Scientist: The binder covers a mostly helical surface of a hemerythrin-like metal-binding domain protein from Noviherbaspirillum.

The target sequence is MCITLTPDSTTLGIAFMDDAHDALHRKLDQFSALSDDAFASAFEELIENVRAHFAEEEQAMQAIDFAGTSCHRGQHVQALSALHHALQRIREGAIAEGREVIGLFSQWLNFHIGSMDAMLALVMRDVQAEKASCVAA

The starting 79-residue minibinder is DLYEELYELLEEFKEDFEEEFDDGSSLEGFILKQMVENVFFLIEFGRDGSDDVREYVEDRMEKMKDNLKRFKKFLKKLR

Folding the sequences together gives this model.
Amino acid sequence: MCITLTPDSTTLGIAFMDDAHDALHRKLDQFSALSDDAFASAFEELIENVRAHFAEEEQAMQAIDFAGTSCHRGQHVQALSALHHALQRIREGAIAEGREVIGLFSQWLNFHIGSMDAMLALVMRDVQAEKASCVAA
Amino acid sequence: DLYEELYELLEEFKEDFEEEFDDGSSLEGFILKQMVENVFFLIEFGRDGSDDVREYVEDRMEKMKDNLKRFKKFLKKLR
Repeated sequence: MCITLTPDSTTLGIAFMDDAHDALHRKLDQFSALSDDAFASAFEELIENVRAHFAEEEQAMQAIDFAGTSCHRGQHVQALSALHHALQRIREGAIAEGREVIGLFSQWLNFHIGSMDAMLALVMRDVQAEKASCVAA
Repeated sequence: DLYEELYELLEEFKEDFEEEFDDGSSLEGFILKQMVENVFFLIEFGRDGSDDVREYVEDRMEKMKDNLKRFKKFLKKLR
């Protein structure tokens, strides 16, 4: 039995993923309290944090030759493209649009974690379990 | 049954929001398309899995239903 039977809502059981997802959720939650003046700078920081986390996941997928890599990476590219477009709109003064995007991205992130990332995490745990079983024998 | 339940929920969701989401027009439509892709990914992953994998996929499908309900509520607030 794998560790997935004791989940928090988005906990996957892979430390680097869970840590990054927690940090992203915390950063997203902070946006509602930000002034308009602080919004663009915080949004830039969000984009960089998202990019860095996606790069970590893509490295993990490559390391295990994950069958779902193309689809998963494609979603990462499209999400970052949407965030960059939103940042451009924010810099043009459309702060209200930026706040809407934060809400939409938060929803997208939950779907992405609960499906694409969850399957990646399951495969990673199976690979780790096979290695541990071979060593312990 | 897992396939049919989630498939029916997705079709219901697409029908409820078809008029609000044009294929080429919005971030909402982009997110909906990726949600559909994610659901099919879960279904296919579980089809070939062991009992433990299938149980994990069922748990994720239940969470997906909750997320779709939240997204529906979120979209209604935007309109």

How do they meet?

Colleague: Binder helices 3 and 4 lie across the target's hydrophobic L104, W108, F111, M116 and M119, and its polar Q75, Q78 and S115. Every structure and binding effect here is computed, with nothing measured.

Scientist: Each round builds on the best design so far. Can I order F41→V, F45→K and R60→W together without losing binding?

Colleague: No, predicted binding drops sharply. Binder F41 and F45 cover the area around target M119, and R60 rests on target A118. The variant cannot be placed reliably. Losing aromatic cover may hurt, but no single swap can be blamed.

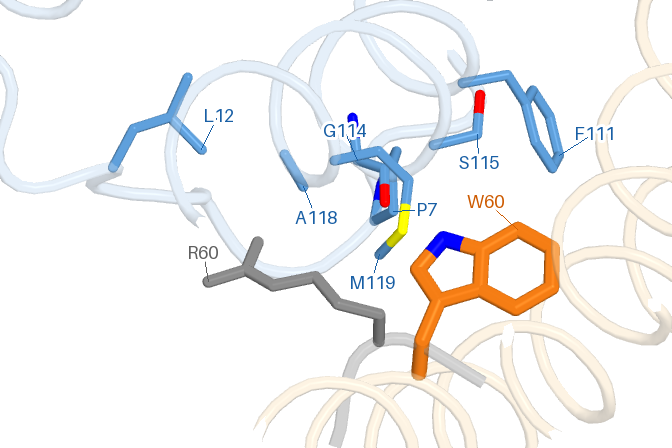
R60→W near target G114, A118 and M119, with the old side chain gray, the new one orange and target residues blue. Dashes in these pictures mark polar contacts in a single prediction; some don't hold up in repeat predictions, and the text doesn't count them.

Scientist: Verdict on M35→H, in helix 3?

Colleague: Predicted to be detrimental. Histidine still meets target F111, but binder L68 and F71 lose that ring. Flexible, nonpolar methionine probably suits it better.

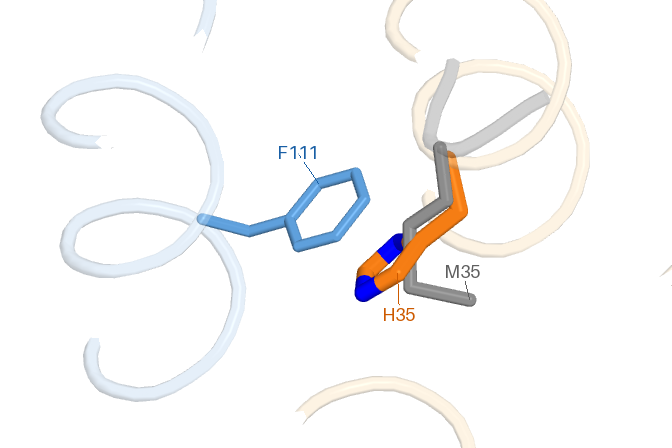
M35→H beside target F111.

Scientist: Is a variant with F45→W, R60→W and F74→V likely to gain or lose affinity?

Colleague: It is expected to lose affinity. The original residues span the site, from target V123 through A118 to L104. With no dependable placement for the variant, the cause stays open.

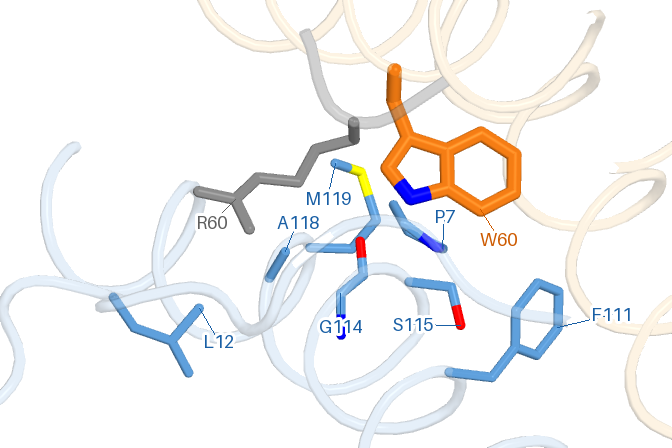
R60→W near target P7, L12 and A118.

Scientist: Does N67→W make this a better binder?

Colleague: No, it is predicted to be no different. This helix 4 asparagine touches target F111, and tryptophan also reaches target Q107 and N110, apparently without benefit.

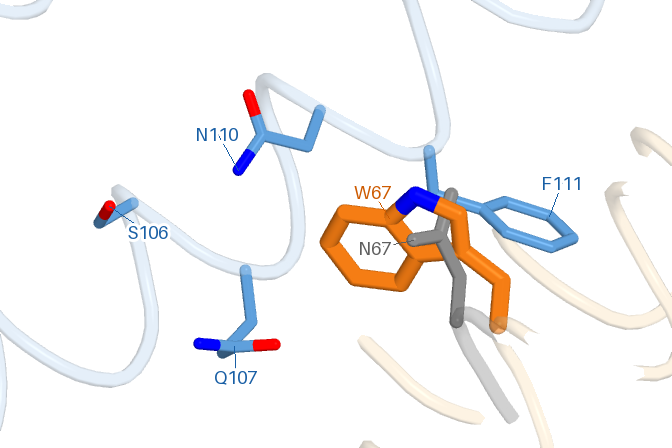
N67→W with target Q107, N110 and F111.

Scientist: Following L68→R, how does binding compare with the best design so far?

Colleague: It is modelled as far worse. Leucine sits against target F111, and the arginine variant has no trustworthy pose. Burying a charge there is probably costly.

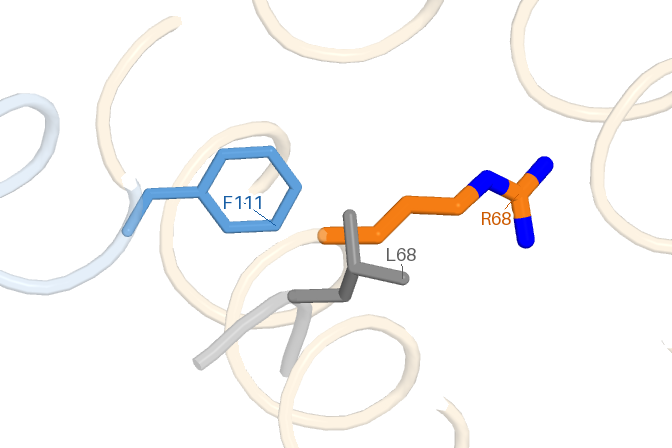
L68→R beside target F111.

Scientist: Give me a call on F74→Y: keep, cut, or indifferent?

Colleague: Indifferent; predicted binding is flat, so phenylalanine stays. Either ring covers target G103, L104 and Q107, and the hydroxyl gains no hydrogen bond to the target. Binder K63 also leaves target S9.

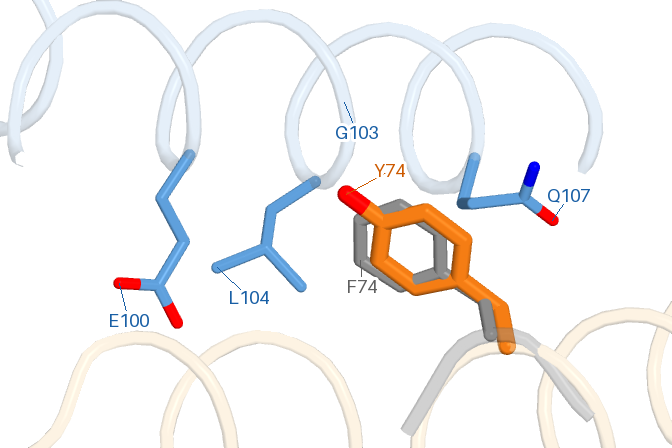
F74→Y with target G103, L104 and Q107.

Scientist: Can I order L68→N without losing binding?

Colleague: No, expect a steep drop, with no reliable bound arrangement. Asparagine is neutral and near leucine's size, which suggests that polarity itself is unwelcome beside target F111.

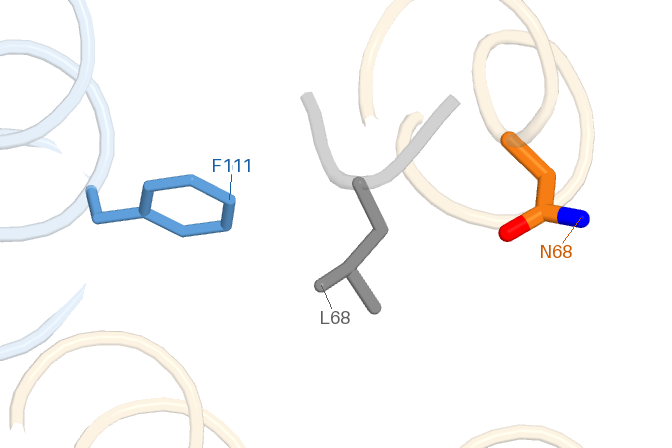
L68→N beside target F111, with the variant laid onto the earlier design's pose.

Scientist: Verdict on F30→A, R70→K and F71→W?

Colleague: Strongly detrimental, by prediction. Originally, binder F30 meets target Q78, R70 grazes target Q107, and F71 lies against target Q107 and F111. The variant's placement is too uncertain to separate lost packing from crowding.

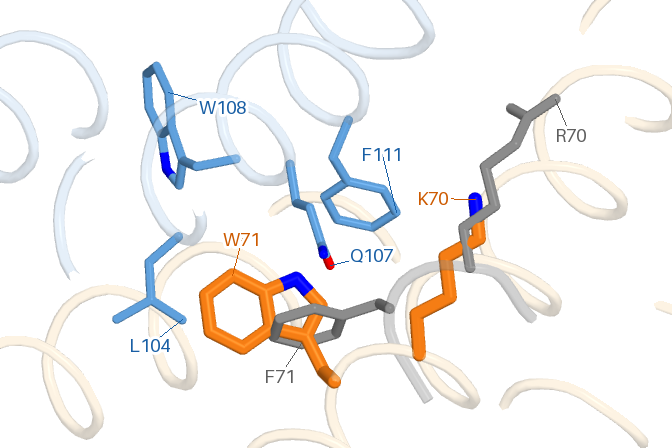
F71→W and R70→K near target L104, Q107 and F111.

Scientist: Would Q34→S, Y56→I and F71→T gain or lose affinity?

Colleague: Likely neither; computed affinity holds, and the swaps are not adopted. Serine keeps the hydrogen bond to target W108 but loses the one to Q78. Isoleucine retains only target L122, giving up A118 and M119. Threonine trades aromatic packing for a hydrogen bond to target Q107, which may offset some losses.

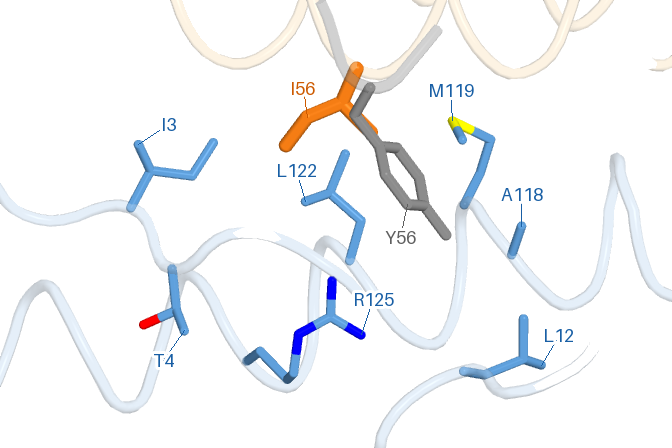
Y56→I near target A118, M119 and L122.

Scientist: Do F41→W, D52→S and L75→I make a better binder?

Colleague: No, a worse one in the prediction. Tryptophan adds target F66 to its contacts with M116 and M119, while binder positions 52 and 75 remain marginal. Target F111 loses binder F71 and gains binder N38. These changes reveal no clear culprit.

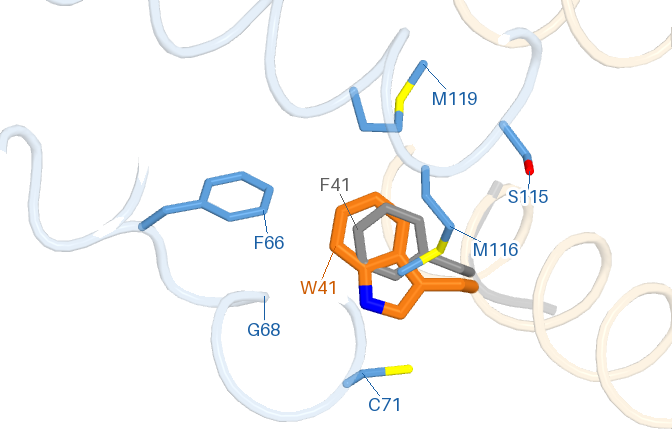
F41→W with target F66, M116 and M119.

Scientist: After E37→R, how does binding compare?

Colleague: It is predicted to be comparable, and glutamate stays. Both side chains only brush target Q75, with arginine also skimming C71, which may explain why reversing the charge matters little.

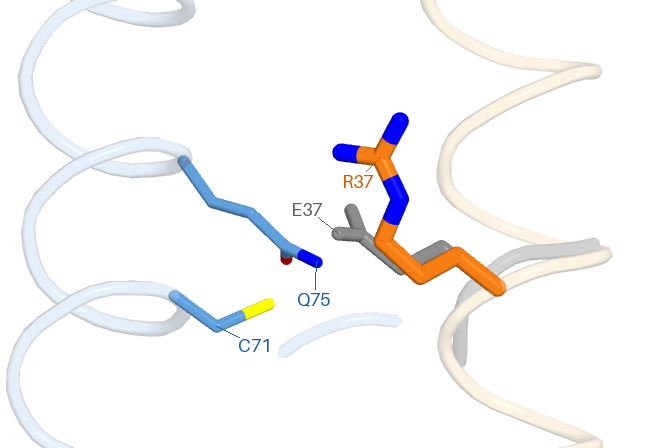
E37→R near target C71 and Q75.

Scientist: Keep, cut, or indifferent on F30→L?

Colleague: Keep; predicted binding improves, making this the best design so far. Leucine meets target Q78 as phenylalanine does, while binder Y56 loses its hydrogen bond to the backbone of target A118. The smaller side chain may fit more easily, but the contacts don't explain the gain.

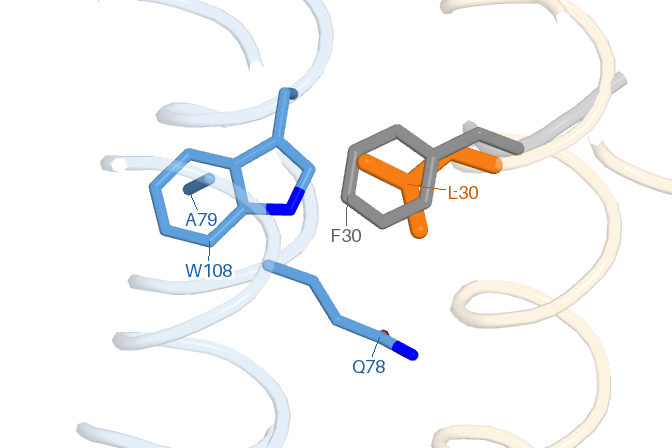
F30→L with target Q78, A79 and W108.

Scientist: Can I add E28→Y, N38→T and R70→K without losing binding?

Colleague: No, binding is expected to drop. Tyrosine replaces a like-charge pairing with target E100 by a hydrogen bond. However, threonine bonds to target Q75 without asparagine's bond to S115, and lysine loses a faint touch on target Q107. Binder I31, N67 and F71 all leave target F111, perhaps outweighing the electrostatic relief.

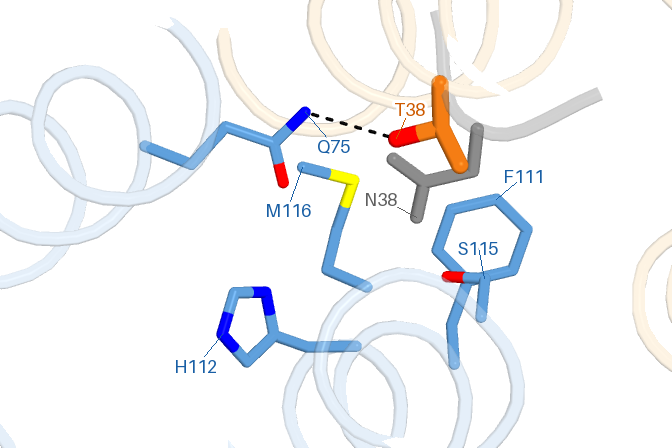
N38→T among target Q75, F111, S115 and M116.

Scientist: Verdict on N38→S, K63→Y and L68→M?

Colleague: Predicted to be beneficial, and all three carry forward. Serine preserves the hydrogen bonds to target Q75 and S115 with less bulk. Binder position 63 moves from target S9 to T10 and G114, and methionine keeps a nonpolar contact with target F111. The credit belongs to the round as a whole.

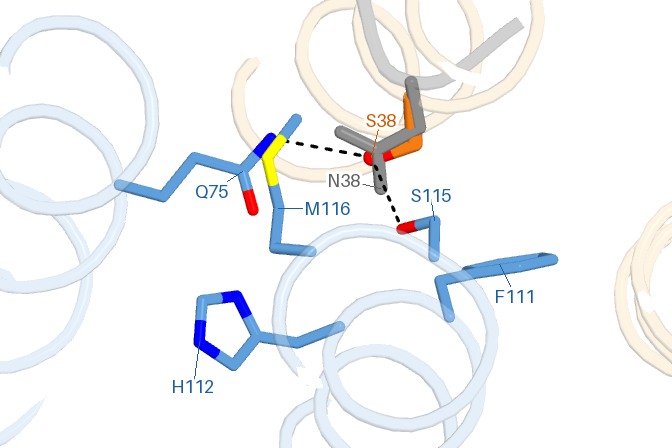
N38→S among target Q75, S115 and M116.

Scientist: Is L42→P likely to gain or lose affinity?

Colleague: It is predicted to lose a great deal. Both residues touch target S115 and M119, so contacts don't account for it. Proline lacks a backbone amide hydrogen and probably destabilizes binder helix 3.

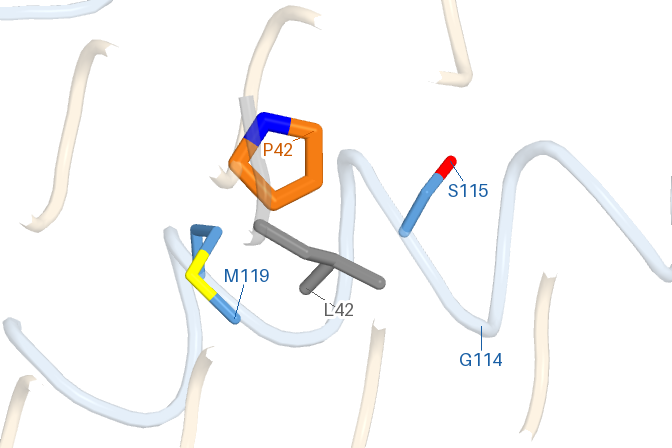
L42→P near target S115 and M119.

Scientist: Do D52→H, Y56→I and R60→M make a better binder?

Colleague: No, a far worse one as modelled. Binder position 52 stays peripheral, and isoleucine again gives up target A118 and M119. Methionine loses arginine's contact with target A118 and its hydrogen bond to the backbone of target S9. Binder S38 also stops bonding to target S115. Since Y56→I is tolerated in another combination, R60→M is a suspect, though unproven.

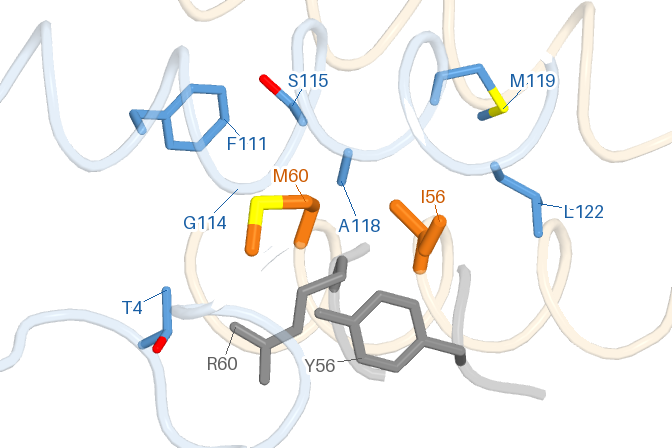
R60→M and Y56→I near target A118, M119 and L122, with the old binder laid onto the new pose.

Scientist: With L32→I, F41→L and D59→K, how does binding compare?

Colleague: Comparably, by prediction, so none is retained. Binder positions 32 and 59 have little or no target contact either way. Leucine keeps target M116 and exchanges G68 and M119 for C71. Binder Y56 regains its bond to the backbone of target A118, possibly compensating.

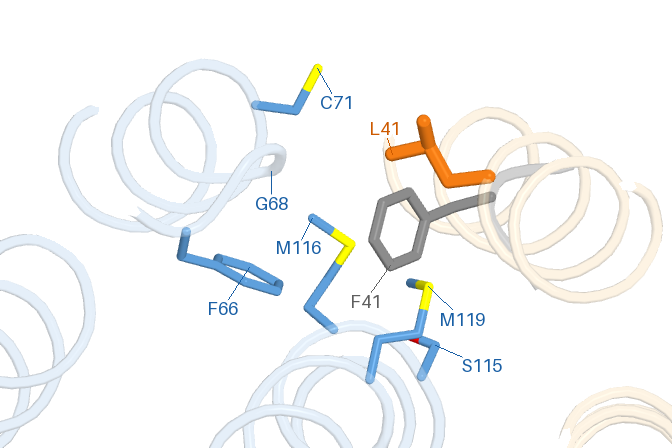
F41→L with target G68, C71, M116 and M119.

Scientist: Your call on S38→T: keep, cut, or indifferent?

Colleague: Keep; computed binding improves. Threonine holds the hydrogen bond to target Q75, drops the one to S115 and nestles against M116. Binder R60 gains a bond to the backbone of target G114, although binder M68 and F71 leave target F111. The added methyl plausibly suits this partly nonpolar spot. Threonine also appears in an earlier losing round, so its companions or background may have caused that loss.

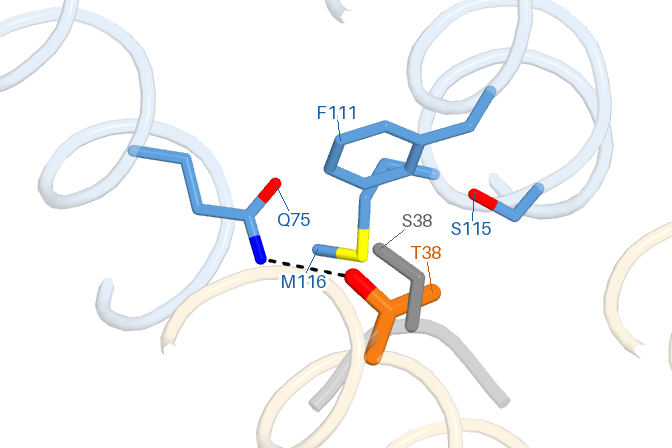
S38→T among target Q75, S115 and M116.

Scientist: Which design comes out best overall?

Colleague: The one carrying F30→L, N38→T, K63→Y and L68→M. It is predicted to bind far better than the start, with a confidently modelled interface.

Its sequence is DLYEELYELLEEFKEDFEEEFDDGSSLEGLILKQMVETVFFLIEFGRDGSDDVREYVEDRMEYMKDNMKRFKKFLKKLR

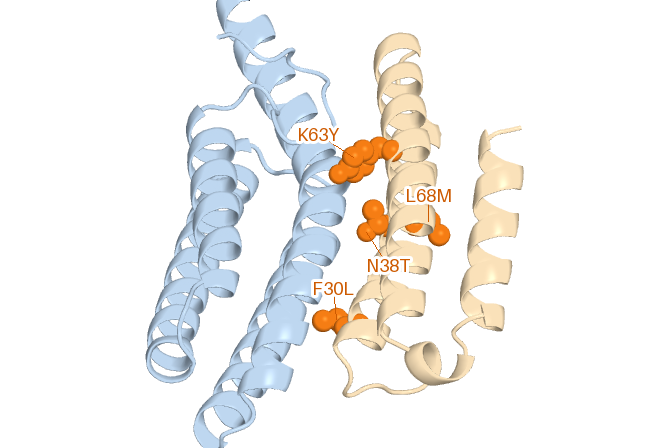
The final complex, with the target pale blue, the binder pale orange and side chains that differ from the start as orange spheres.

Scientist: So what does this target want from a binder?

Colleague: The predictions favor a hydrophobic face on two intact helices. Binder L27, I31 and F74 cover target L104; binder M35 and M64 meet target F111; and binder F41, L42, F45 and Y56 surround target M119. Polar groups belong where they have partners, with binder Q34 bonding to target Q78 and W108, and binder T38 to target Q75.

The clearest individual preferences on the binder are leucine over phenylalanine at 30 and threonine over serine at 38. Position 68 favors leucine or methionine, perhaps partly for the binder's own packing, since its target contact disappears in the final design. Tyrosine at 63 and keeping arginine at 60 have support only from combined swaps.

The predictions argue against proline at 42, histidine at 35, and charged or polar residues at 68. They also give no reason to add bulk just to touch more of the target, since no variant with a new tryptophan improves.